# Antibody variants against 6-carboxy-5,6,7,8-tetrahydropterin synthase

The target was bacterial 6-carboxy-5,6,7,8-tetrahydropterin synthase: MTVIHDATNTGGQIVRVTATYSFEAAHFLPKVPEGHKCRRLHGHNYRVDVTVAGGLDARGFVLDYAELDAVVQPIIDELDHRCLNDIPGLDNPTSEILALWLRDRIAKKAGAKPTIRVWETPRYLVEVA

The starting binder was an antibody Fv: VH: QVQLVQSGAEVKKPGSSVKVSCKASGGSISSYAIHWVRQAPGQGLEWIGRIMPKFGVTNYNQKFKGRATITADKSTSTAYMELSSLRSEDTAVYYCAREKRRSLLILGYWGQGTLVTVSS VL: QIQLTQSPSSLSASVGDRVTITCSASSSDALFYWYQQKPGKAPKAWIYYASNLQSGVPSRFSGSGSGTDYTLTISSLQPEDFATYYCQQNSGSTWTFGGGTKVEIK

Predicted complex (target, then binder):
């Protein structure tokens, strides 16, 4: 089964909207080998892209950007300047686990399953749908 | 409104150290990263490093590793940057900067700058 | 480690001119920021996420780009736009500024 990334509500046409968020947090990865640098507490800048797909409403939007921000920004703020390991569900906060955590939290609040991309560095990203 | 007020200009001899302070007013530093950026006369901006005061974690530009030390005192809302083994090339204006708001990584608040002159 | 190549290093232009400044990264898909700095002053935050204007930035400014190549454009240069513009990018837990583009009156 391929990943279904698109809504089906525009007469067979799919429109995707992506909003970008960022935060800084401290974390450590407790399951990497001893001596690995990520086992010690360190800080990272994160980029998070949130993509929602759907049909257009009467205004011609998939969604209102202000409404999306009202759902997503508080969740990003829960991560910002925290030690991620102290947040329920993030005791092993790899980029993969963080992306899944974000998707599930945003989906619960938005009532729709977003695609999440987490960028730990400019060269490497994790995507979950 | 957050303001970052830095310590005054300094004249230093080669081989010595300088410690520049950056005090936040109108807000705390404990929830924000504090950055240090310098600018030599006629030159561009050069990132030195940052601290996340809440956790005491620091990151440095590799160029300054071993010479720069960034610290913070949360109780006084003050960050510090110490640069050791000064050379004439370290003559610059040193800025502290803070994020404009949480969860947005742009440096929106800047101190007035501290001129450090290294001359024999 | 990210390297930022900003071009040109300086330019001369007249009021009303369209000005374009480029910034190229050695690696792709990072968050890009632009700062404006006037002589004797601290830099000001100008554009975030490549294309979003900070509050108070005139609409004649725009930013664009993706991947490794980003531009800042001033559609009609005004006297108050004489400044040096810096791009900036972070990579993991380090931050990098471009070399700057000084915009001068012709």
């Amino acid at each position: 089964m391929t990943v279904i990334h698109d809504a089906t509500n525009t007469g067979g046409q799919i429109v995707r909207v992506t909003a970008t968020y960022s935060f800084e947090a401290a974390h450590f990865l407790p399951k990497v080998p001893e001596g690995h640098k990520c086992r010690r507490l360190h800080g990272h800048n994160y980029r998070v892209d949130v993509t929602v797909a759907g049909g257009l409403d009467a205004r011609g939007f998939v969604l209102d950007y202000a409404e999306l921000d009202a759902v997503v920004q508080p969740i990003i703020d829960e991560l910002d300047h925290r030690c991620l390991n102290d947040i329920p569900g993030l005791d092993n906060p790899t980029s993969e686990i963080l992306a899944l955590w974000l998707r599930d939290r945003i989906a619960k609040k938005a009532g729709a399953k977003p695609t999440i991309r987490v960028w730990e560095t400019p060269r490497y990203l994790v995507e979950v749908a | 409104q957050v303001q970052l007020v830095q310590s005054g200009a300094e004249v230093k001899k080669p081989g010595s150290s300088v410690k520049v302070s950056c005090k936040a007013s109108g807000g705390s530093i404990s929830s924000y990263a504090i950055h240090w950026v310098r600018q030599a006369p006629g030159q561009g901006l050069e990132w030195i490093g940052r601290i996340m005061p809440k956790f005491g974690v620091t990151n440095y530009n590799q160029k300054f590793k071993g010479r720069a030390t960034i610290t913070a005192d949360k109780s006084t809302s003050t960050a510090y940057m110490e640069l050791s083994s000064l050379r004439s090339e370290d003559t610059a204006v040193y800025y502290c900067a803070r994020e404009k708001r949480r969860s947005l990584l742009i440096l929106g608040y800047w101190g007035q700058g501290t001129l450090v002159t290294v001359s024999s | 480690q990210i390297q930022l190549t900003q071009s040109p290093s300086s330019l001369s232009a007249s009021v009303g001119d369209r000005v374009t400044i480029t910034c190229s990264a050695s690696s792709s898909d990072a968050l890009f920021y632009w700062y404006q700095q006037k002589p004797g002053k601290a830099p000001k935050a100008w554009i975030y996420y490549a294309s979003n204007l900070q509050s108070g930035v005139p609409s004649r400014f725009s930013g664009s780009g993706s991947g490794t190549d980003y531009t800042l454009t001033i559609s009609s240069l005004q006297p108050e736009d004489f400044a040096t513009y810096y791009c900036q990018q972070n990579s993991g837990s380090t931050w990098t500024f471009g070399g700057g583009t000084k915009v001068e009156i012709k």

The site spanned strand residues Thr20 to Ala26 and His42 to Arg47, a helix carrying Gln73 and Asp77, and loops around Leu41, Asp80 to Cys83, and Pro122. Target residues have no prefix here, while H: and L: mark the antibody's heavy and light chains, each numbered sequentially.

All structures and changes in binding were computed, and none was measured. Each candidate made one edit to the working design, the best sequence up to that point.

## 1. L:Trp95→Leu

Taken alone, this CDR-L3 edit was predicted to weaken binding relative to the starting design. The tryptophan had only grazed Glu24 and Asn45, and the leucine variant could not be placed reliably on the target. Such light contacts explained little, though the indole may have supported the surrounding loops.

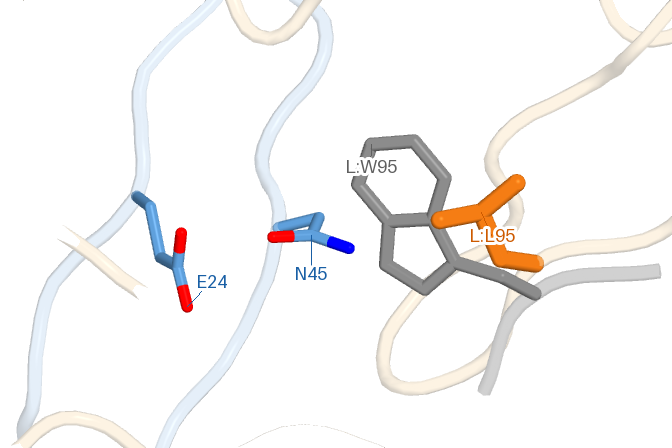
L:Trp95→Leu beside Glu24 and Asn45, with the old side chain gray, the new one orange and target residues blue. In every panel, a dashed line is a polar contact in that particular model; the text counts only contacts that most of the models share.

## 2. H:Asn59→His

With histidine at this CDR-H2 position, the binder underperformed the working design in the prediction. The asparagine had just reached Gly43, and the candidate had no dependable pose. A rigid polar ring may have fitted poorly there, but the contacts did not establish why.

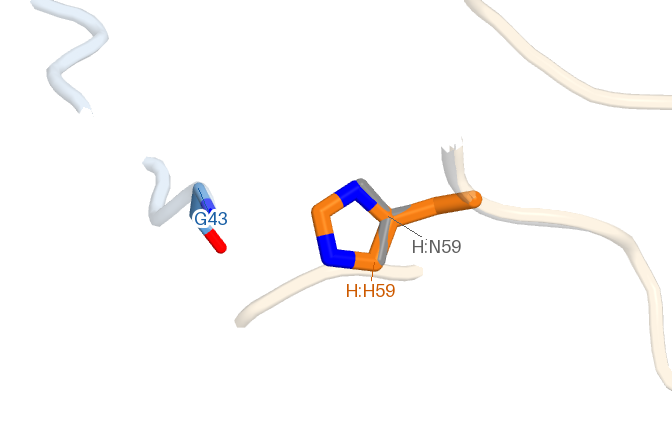
H:Asn59→His near Gly43, laid onto the earlier design's pose.

## 3. L:Tyr49→Ile

After this CDR-L2 edit, predicted affinity fell. The tyrosine had rested against Ser22 and hydrogen-bonded to both its backbone and its side chain. The candidate's placement was uncertain, but isoleucine has neither the hydroxyl nor the flat ring, which probably accounted for the loss.

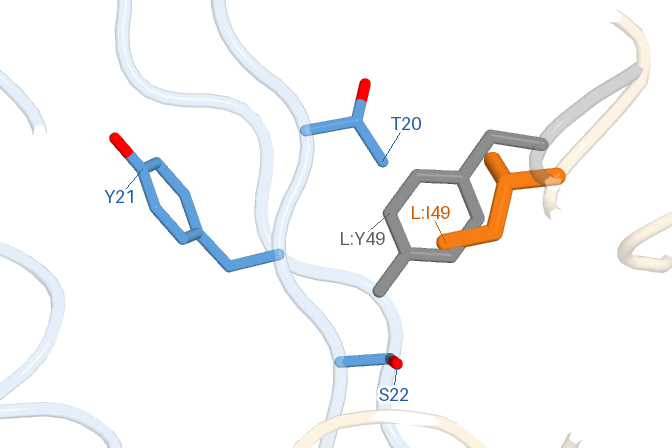
L:Tyr49→Ile superposed on the earlier pose, with Thr20, Tyr21 and Ser22.

## 4. H:Ser103→His

Assessed with histidine here in CDR-H3, the binder was predicted to trail the working design. The serine had hydrogen-bonded to Asp77 and lain against Asp80, which its backbone also bonded. No reliable complex emerged, and imidazole was plausibly too bulky for so close an approach.

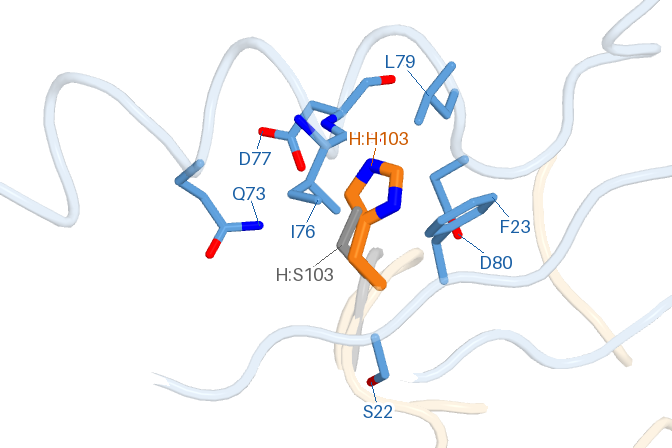
H:Ser103→His overlaid on the earlier pose, among residues including Gln73, Asp77 and Asp80.

## 5. H:Phe55→Glu

On its own, this edit was expected to loosen binding. The CDR-H2 phenylalanine had nestled among Ala26, Leu41, His81, Arg82 and Cys83. Although the new contacts could not be read with confidence, glutamate probably gave up that broad packing and added a charge that was costly to desolvate, even near Arg82.

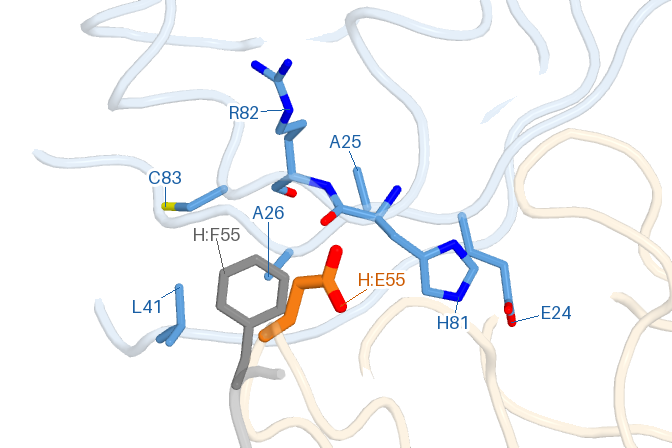
H:Phe55→Glu on the earlier pose, with neighbours including Ala26, Leu41, His81, Arg82 and Cys83.

## 6. H:Arg101→Lys

With lysine in place, modelled binding fell short of the working design's. The CDR-H3 arginine had merely brushed Gln73, and the candidate's pose was unresolved. Since the charge was preserved, arginine's reach or its guanidinium group may have mattered, although the target contacts did not show how.

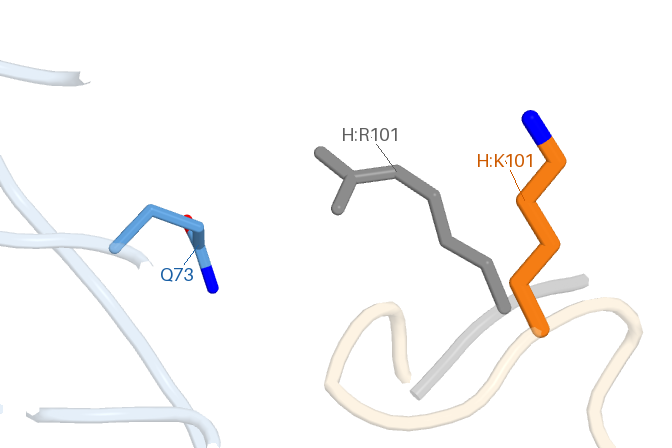
H:Arg101→Lys beside Gln73.

## 7. H:Tyr32→Gly

After removal of this CDR-H1 side chain, the binder lost predicted affinity. The tyrosine had made only glancing contact with His81, and the glycine variant gave no trustworthy geometry. Glycine may have loosened the loop, in which the adjacent H:Ala33 made a backbone hydrogen bond to His81.

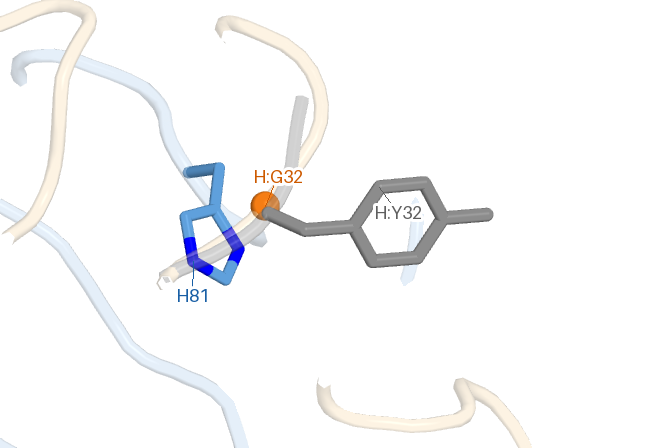
H:Tyr32→Gly beside His81.

## 8. H:Ala33→Ile

When modelled, the isoleucine candidate underperformed the working design. The alanine's backbone hydrogen bond to His81 had put this part of CDR-H1 close to the target. A bulky, β-branched side chain could have crowded that approach, though there was no secure pose to confirm it.

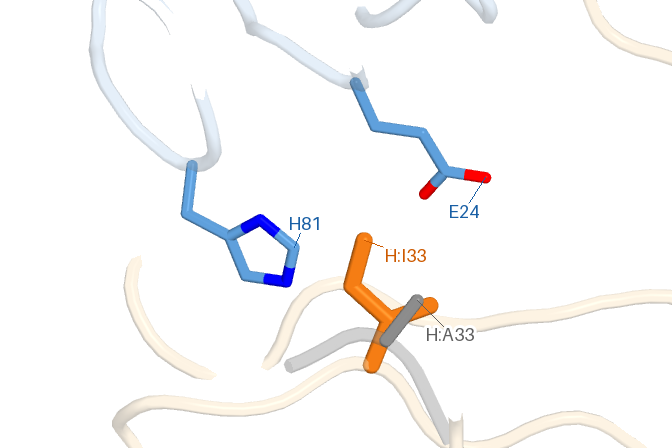
H:Ala33→Ile with Glu24 and His81.

## 9. H:Arg50→Asn

Taken alone, the asparagine variant was predicted to bind less tightly than the working design. The CDR-H2 arginine had lain against Glu24 and formed a salt bridge with it. The new arrangement was uncertain, but a short, neutral amide cannot supply that ion pair, making its loss the likely cause.

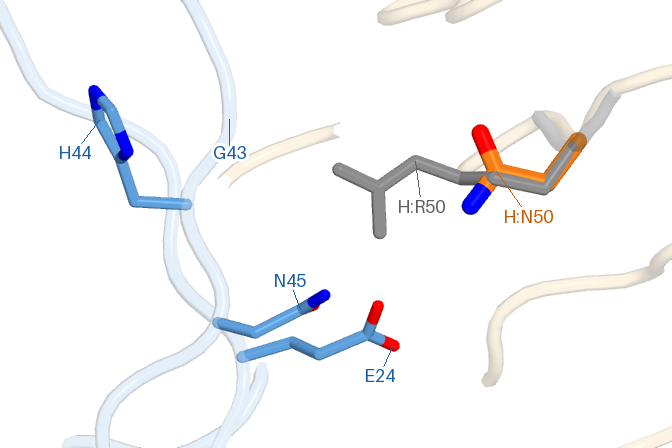
H:Arg50→Asn laid onto the earlier pose, with Glu24, Gly43, His44 and Asn45.

## 10. H:Lys54→Asn

With asparagine at this CDR-H2 position, the binder was computed to do worse. The lysine had sat near the likewise positive Arg82, so removing its charge might have relieved a repulsion. The candidate could not be positioned confidently, however, and the contacts left the result unexplained.

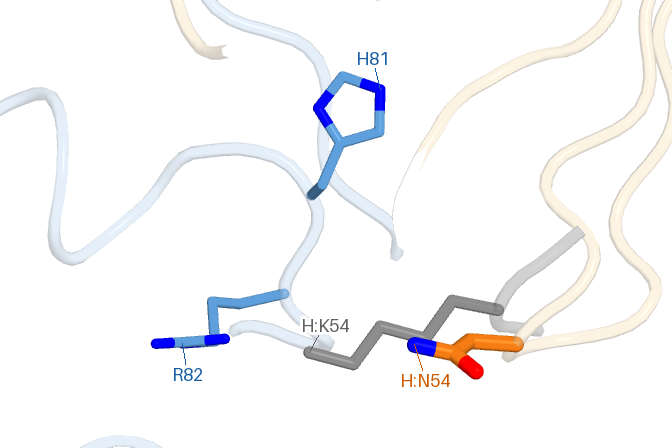
H:Lys54→Asn near His81 and Arg82.

## 11. H:Leu105→Lys

After this CDR-H3 edit, expected affinity dropped. The leucine had covered a strand surface formed by Ser22, Phe23, Glu24 and Asn45. Lysine yielded no convincing complex, and burying its ammonium group probably cost more than any attraction to Glu24 returned.

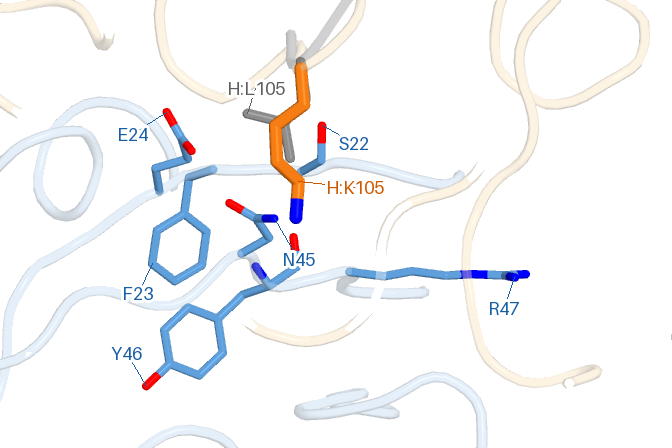
H:Leu105→Lys superposed on the earlier pose, with Ser22 to Glu24 and Asn45 to Arg47.

## 12. L:Asn90→Gln

Assessed computationally, the glutamine candidate ranked below the working design, which was still the starting sequence. The CDR-L3 asparagine had skimmed Asn45, while the glutamine's contacts remained undetermined. The extra methylene may have displaced the amide within the loop, but the evidence was thin.

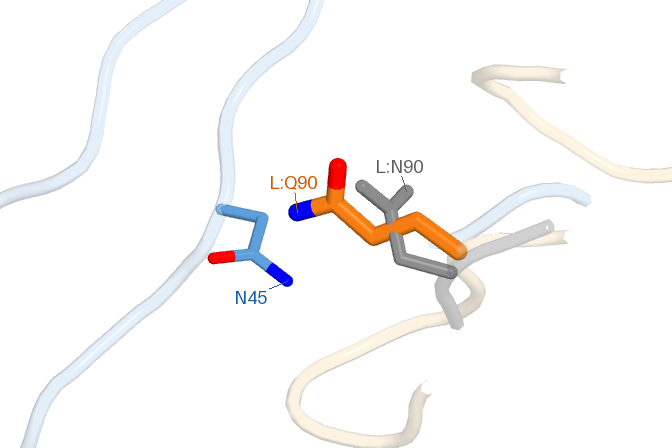
L:Asn90→Gln near Asn45, overlaid on the earlier pose.

## 13. L:Gly92→Asp

By itself, this CDR-L3 edit was predicted to tighten binding, and the candidate became the working design. The glycine had hydrogen-bonded through its backbone to Asn45. Aspartate gave up those bonds and only lightly touched Glu120 and Pro122, so the contacts did not explain the gain. Replacing a flexible glycine may have favored a different loop conformation.

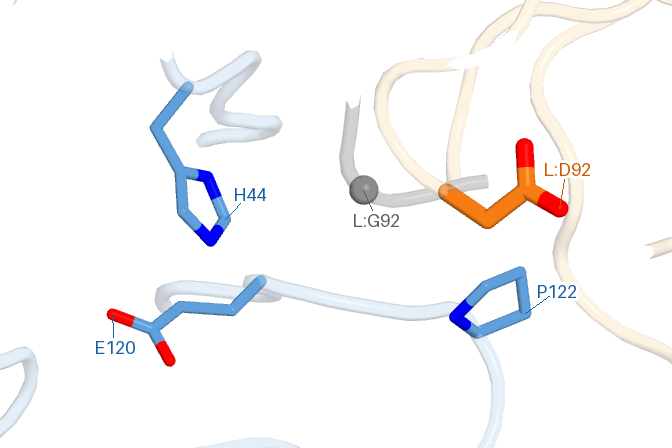
L:Gly92→Asp with His44, Glu120 and Pro122.

## 14. L:Trp95→Thr

With threonine in place, the binder was predicted to fall far below the new working design. In that design the tryptophan packed against Asn45, whereas the candidate had no credible pose. Together with the leucine result, this suggested that the position needed a large aromatic side chain, perhaps to brace the binding loops as well as to meet the target.

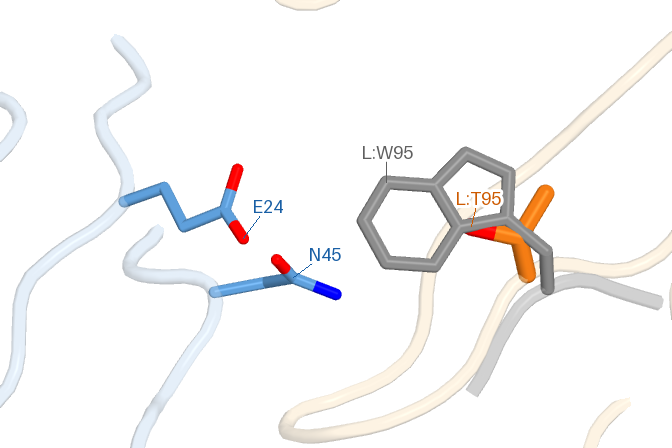
L:Trp95→Thr beside Glu24 and Asn45.

## 15. H:Ala33→Ser

After this edit, the binder showed a predicted gain in affinity, and the serine was carried forward. It kept the backbone bond to His81 and added side-chain hydrogen bonds to Glu24 and His81. Nearby, H:Arg50 gained packing against Glu24 as H:Leu105 lost it. A small hydroxyl apparently satisfied polar partners in a space unsuited to the larger, nonpolar isoleucine.

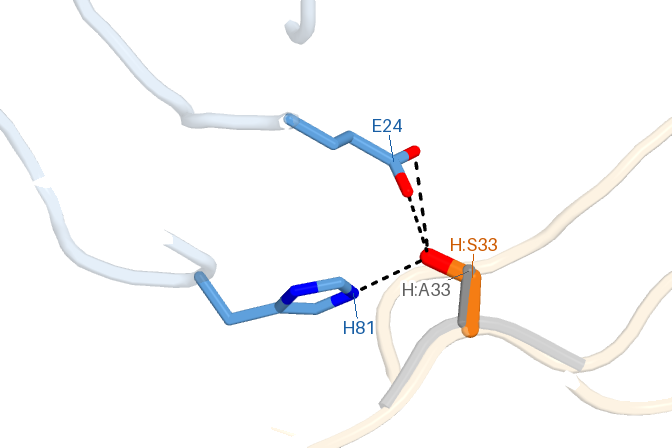
H:Ala33→Ser with Glu24 and His81.

## 16. L:Asp92→Ser

Assessed against the working design, this candidate had weaker predicted binding, so the aspartate stayed. By then the aspartate rested against Pro122. Serine instead leaned on His44, restored a backbone-to-backbone bond with Asn45 and hydrogen-bonded to the Glu120 backbone. Elsewhere, H:Leu105 replaced H:Arg50 in packing against Glu24, and L:Trp95 gained packing on Asn45. The added bonds did not translate into a better result, possibly because the shifts around Pro122 and Glu24 outweighed them.

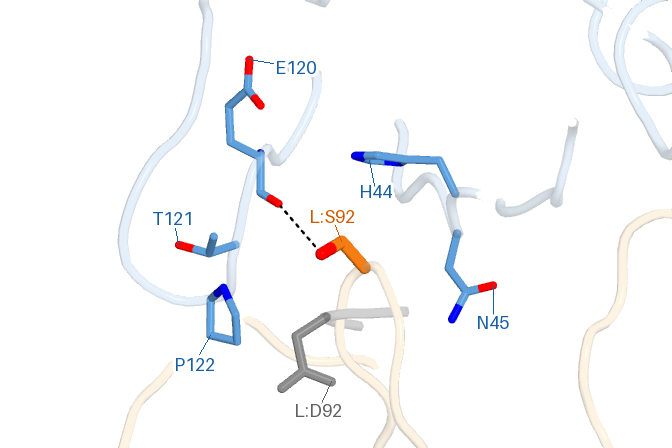
L:Asp92→Ser among His44, Asn45, Glu120, Thr121 and Pro122.

## 17. H:Asn59→Leu

Taken alone, the leucine variant was predicted to bind more tightly than the working design, and replaced it. The asparagine had grazed Gly43, while leucine made no persistent target contact. Elsewhere, H:Glu99 gained a hydrogen bond to His81, L:Ser93 settled against Asn45, and L:Asp29 lost its packing on Trp119. The benefit was probably indirect, perhaps through nonpolar packing within the antibody that histidine had not provided.

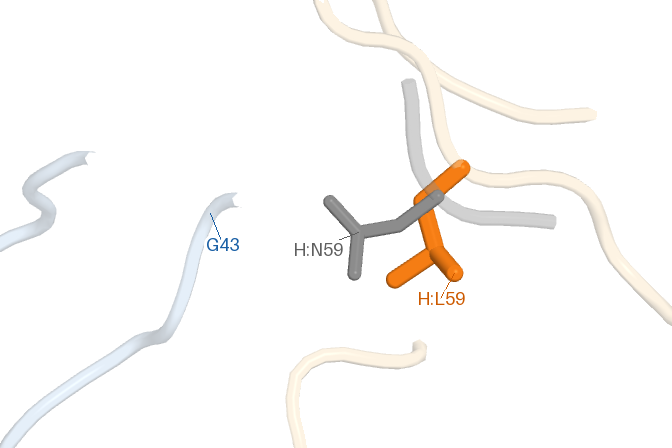
H:Asn59→Leu near Gly43.

## The final design and what the target wanted

The best design overall combined L:Gly92→Asp, H:Ala33→Ser and H:Asn59→Leu. Its predicted binding was far better than that of the starting design, and its interface was modelled with confidence.

Its sequence was: VH: QVQLVQSGAEVKKPGSSVKVSCKASGGSISSYSIHWVRQAPGQGLEWIGRIMPKFGVTLYNQKFKGRATITADKSTSTAYMELSSLRSEDTAVYYCAREKRRSLLILGYWGQGTLVTVSS VL: QIQLTQSPSSLSASVGDRVTITCSASSSDALFYWYQQKPGKAPKAWIYYASNLQSGVPSRFSGSGSGTDYTLTISSLQPEDFATYYCQQNSDSTWTFGGGTKVEIK

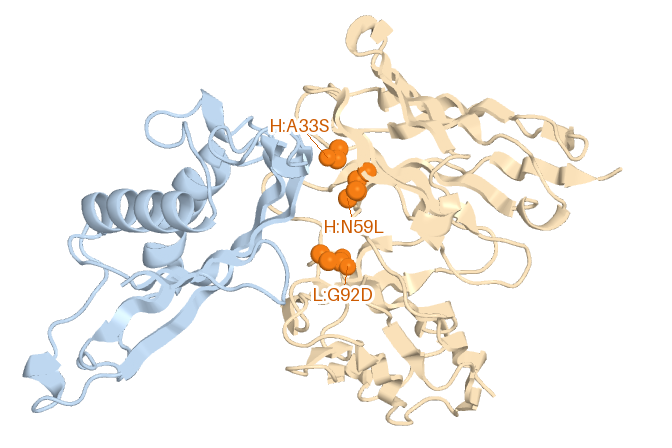
The whole final complex, with the target pale blue, the binder pale orange and side chains that differ from the start as orange spheres.

The predictions favored closely fitted polar groups around Glu24 and His81: an arginine at H:50 for the salt bridge, and a small hydroxyl at H:33 to bond with both. At Asp77 and Asp80 they favored the compact H:Ser103, alongside H:Arg102, whose salt bridge to Asp80 was never tested by an edit.

Packing was carried by an aromatic ring at H:55 against the patch around Leu41 and Cys83, a leucine at H:105 over the strands, and a tyrosine at L:49 that also hydrogen-bonded to Ser22. The predictions further preferred tryptophan at L:95, aspartate at L:92 and leucine at H:59, although these made little or no direct contact.

They argued against charges at H:55 or H:105, bulk at H:33 or H:103, and smaller side chains at L:95. Lightly engaged or apparently repulsive residues were not free to change either, since the replacements tried for H:Tyr32, H:Lys54, H:Arg101 and L:Asn90 all lowered predicted binding.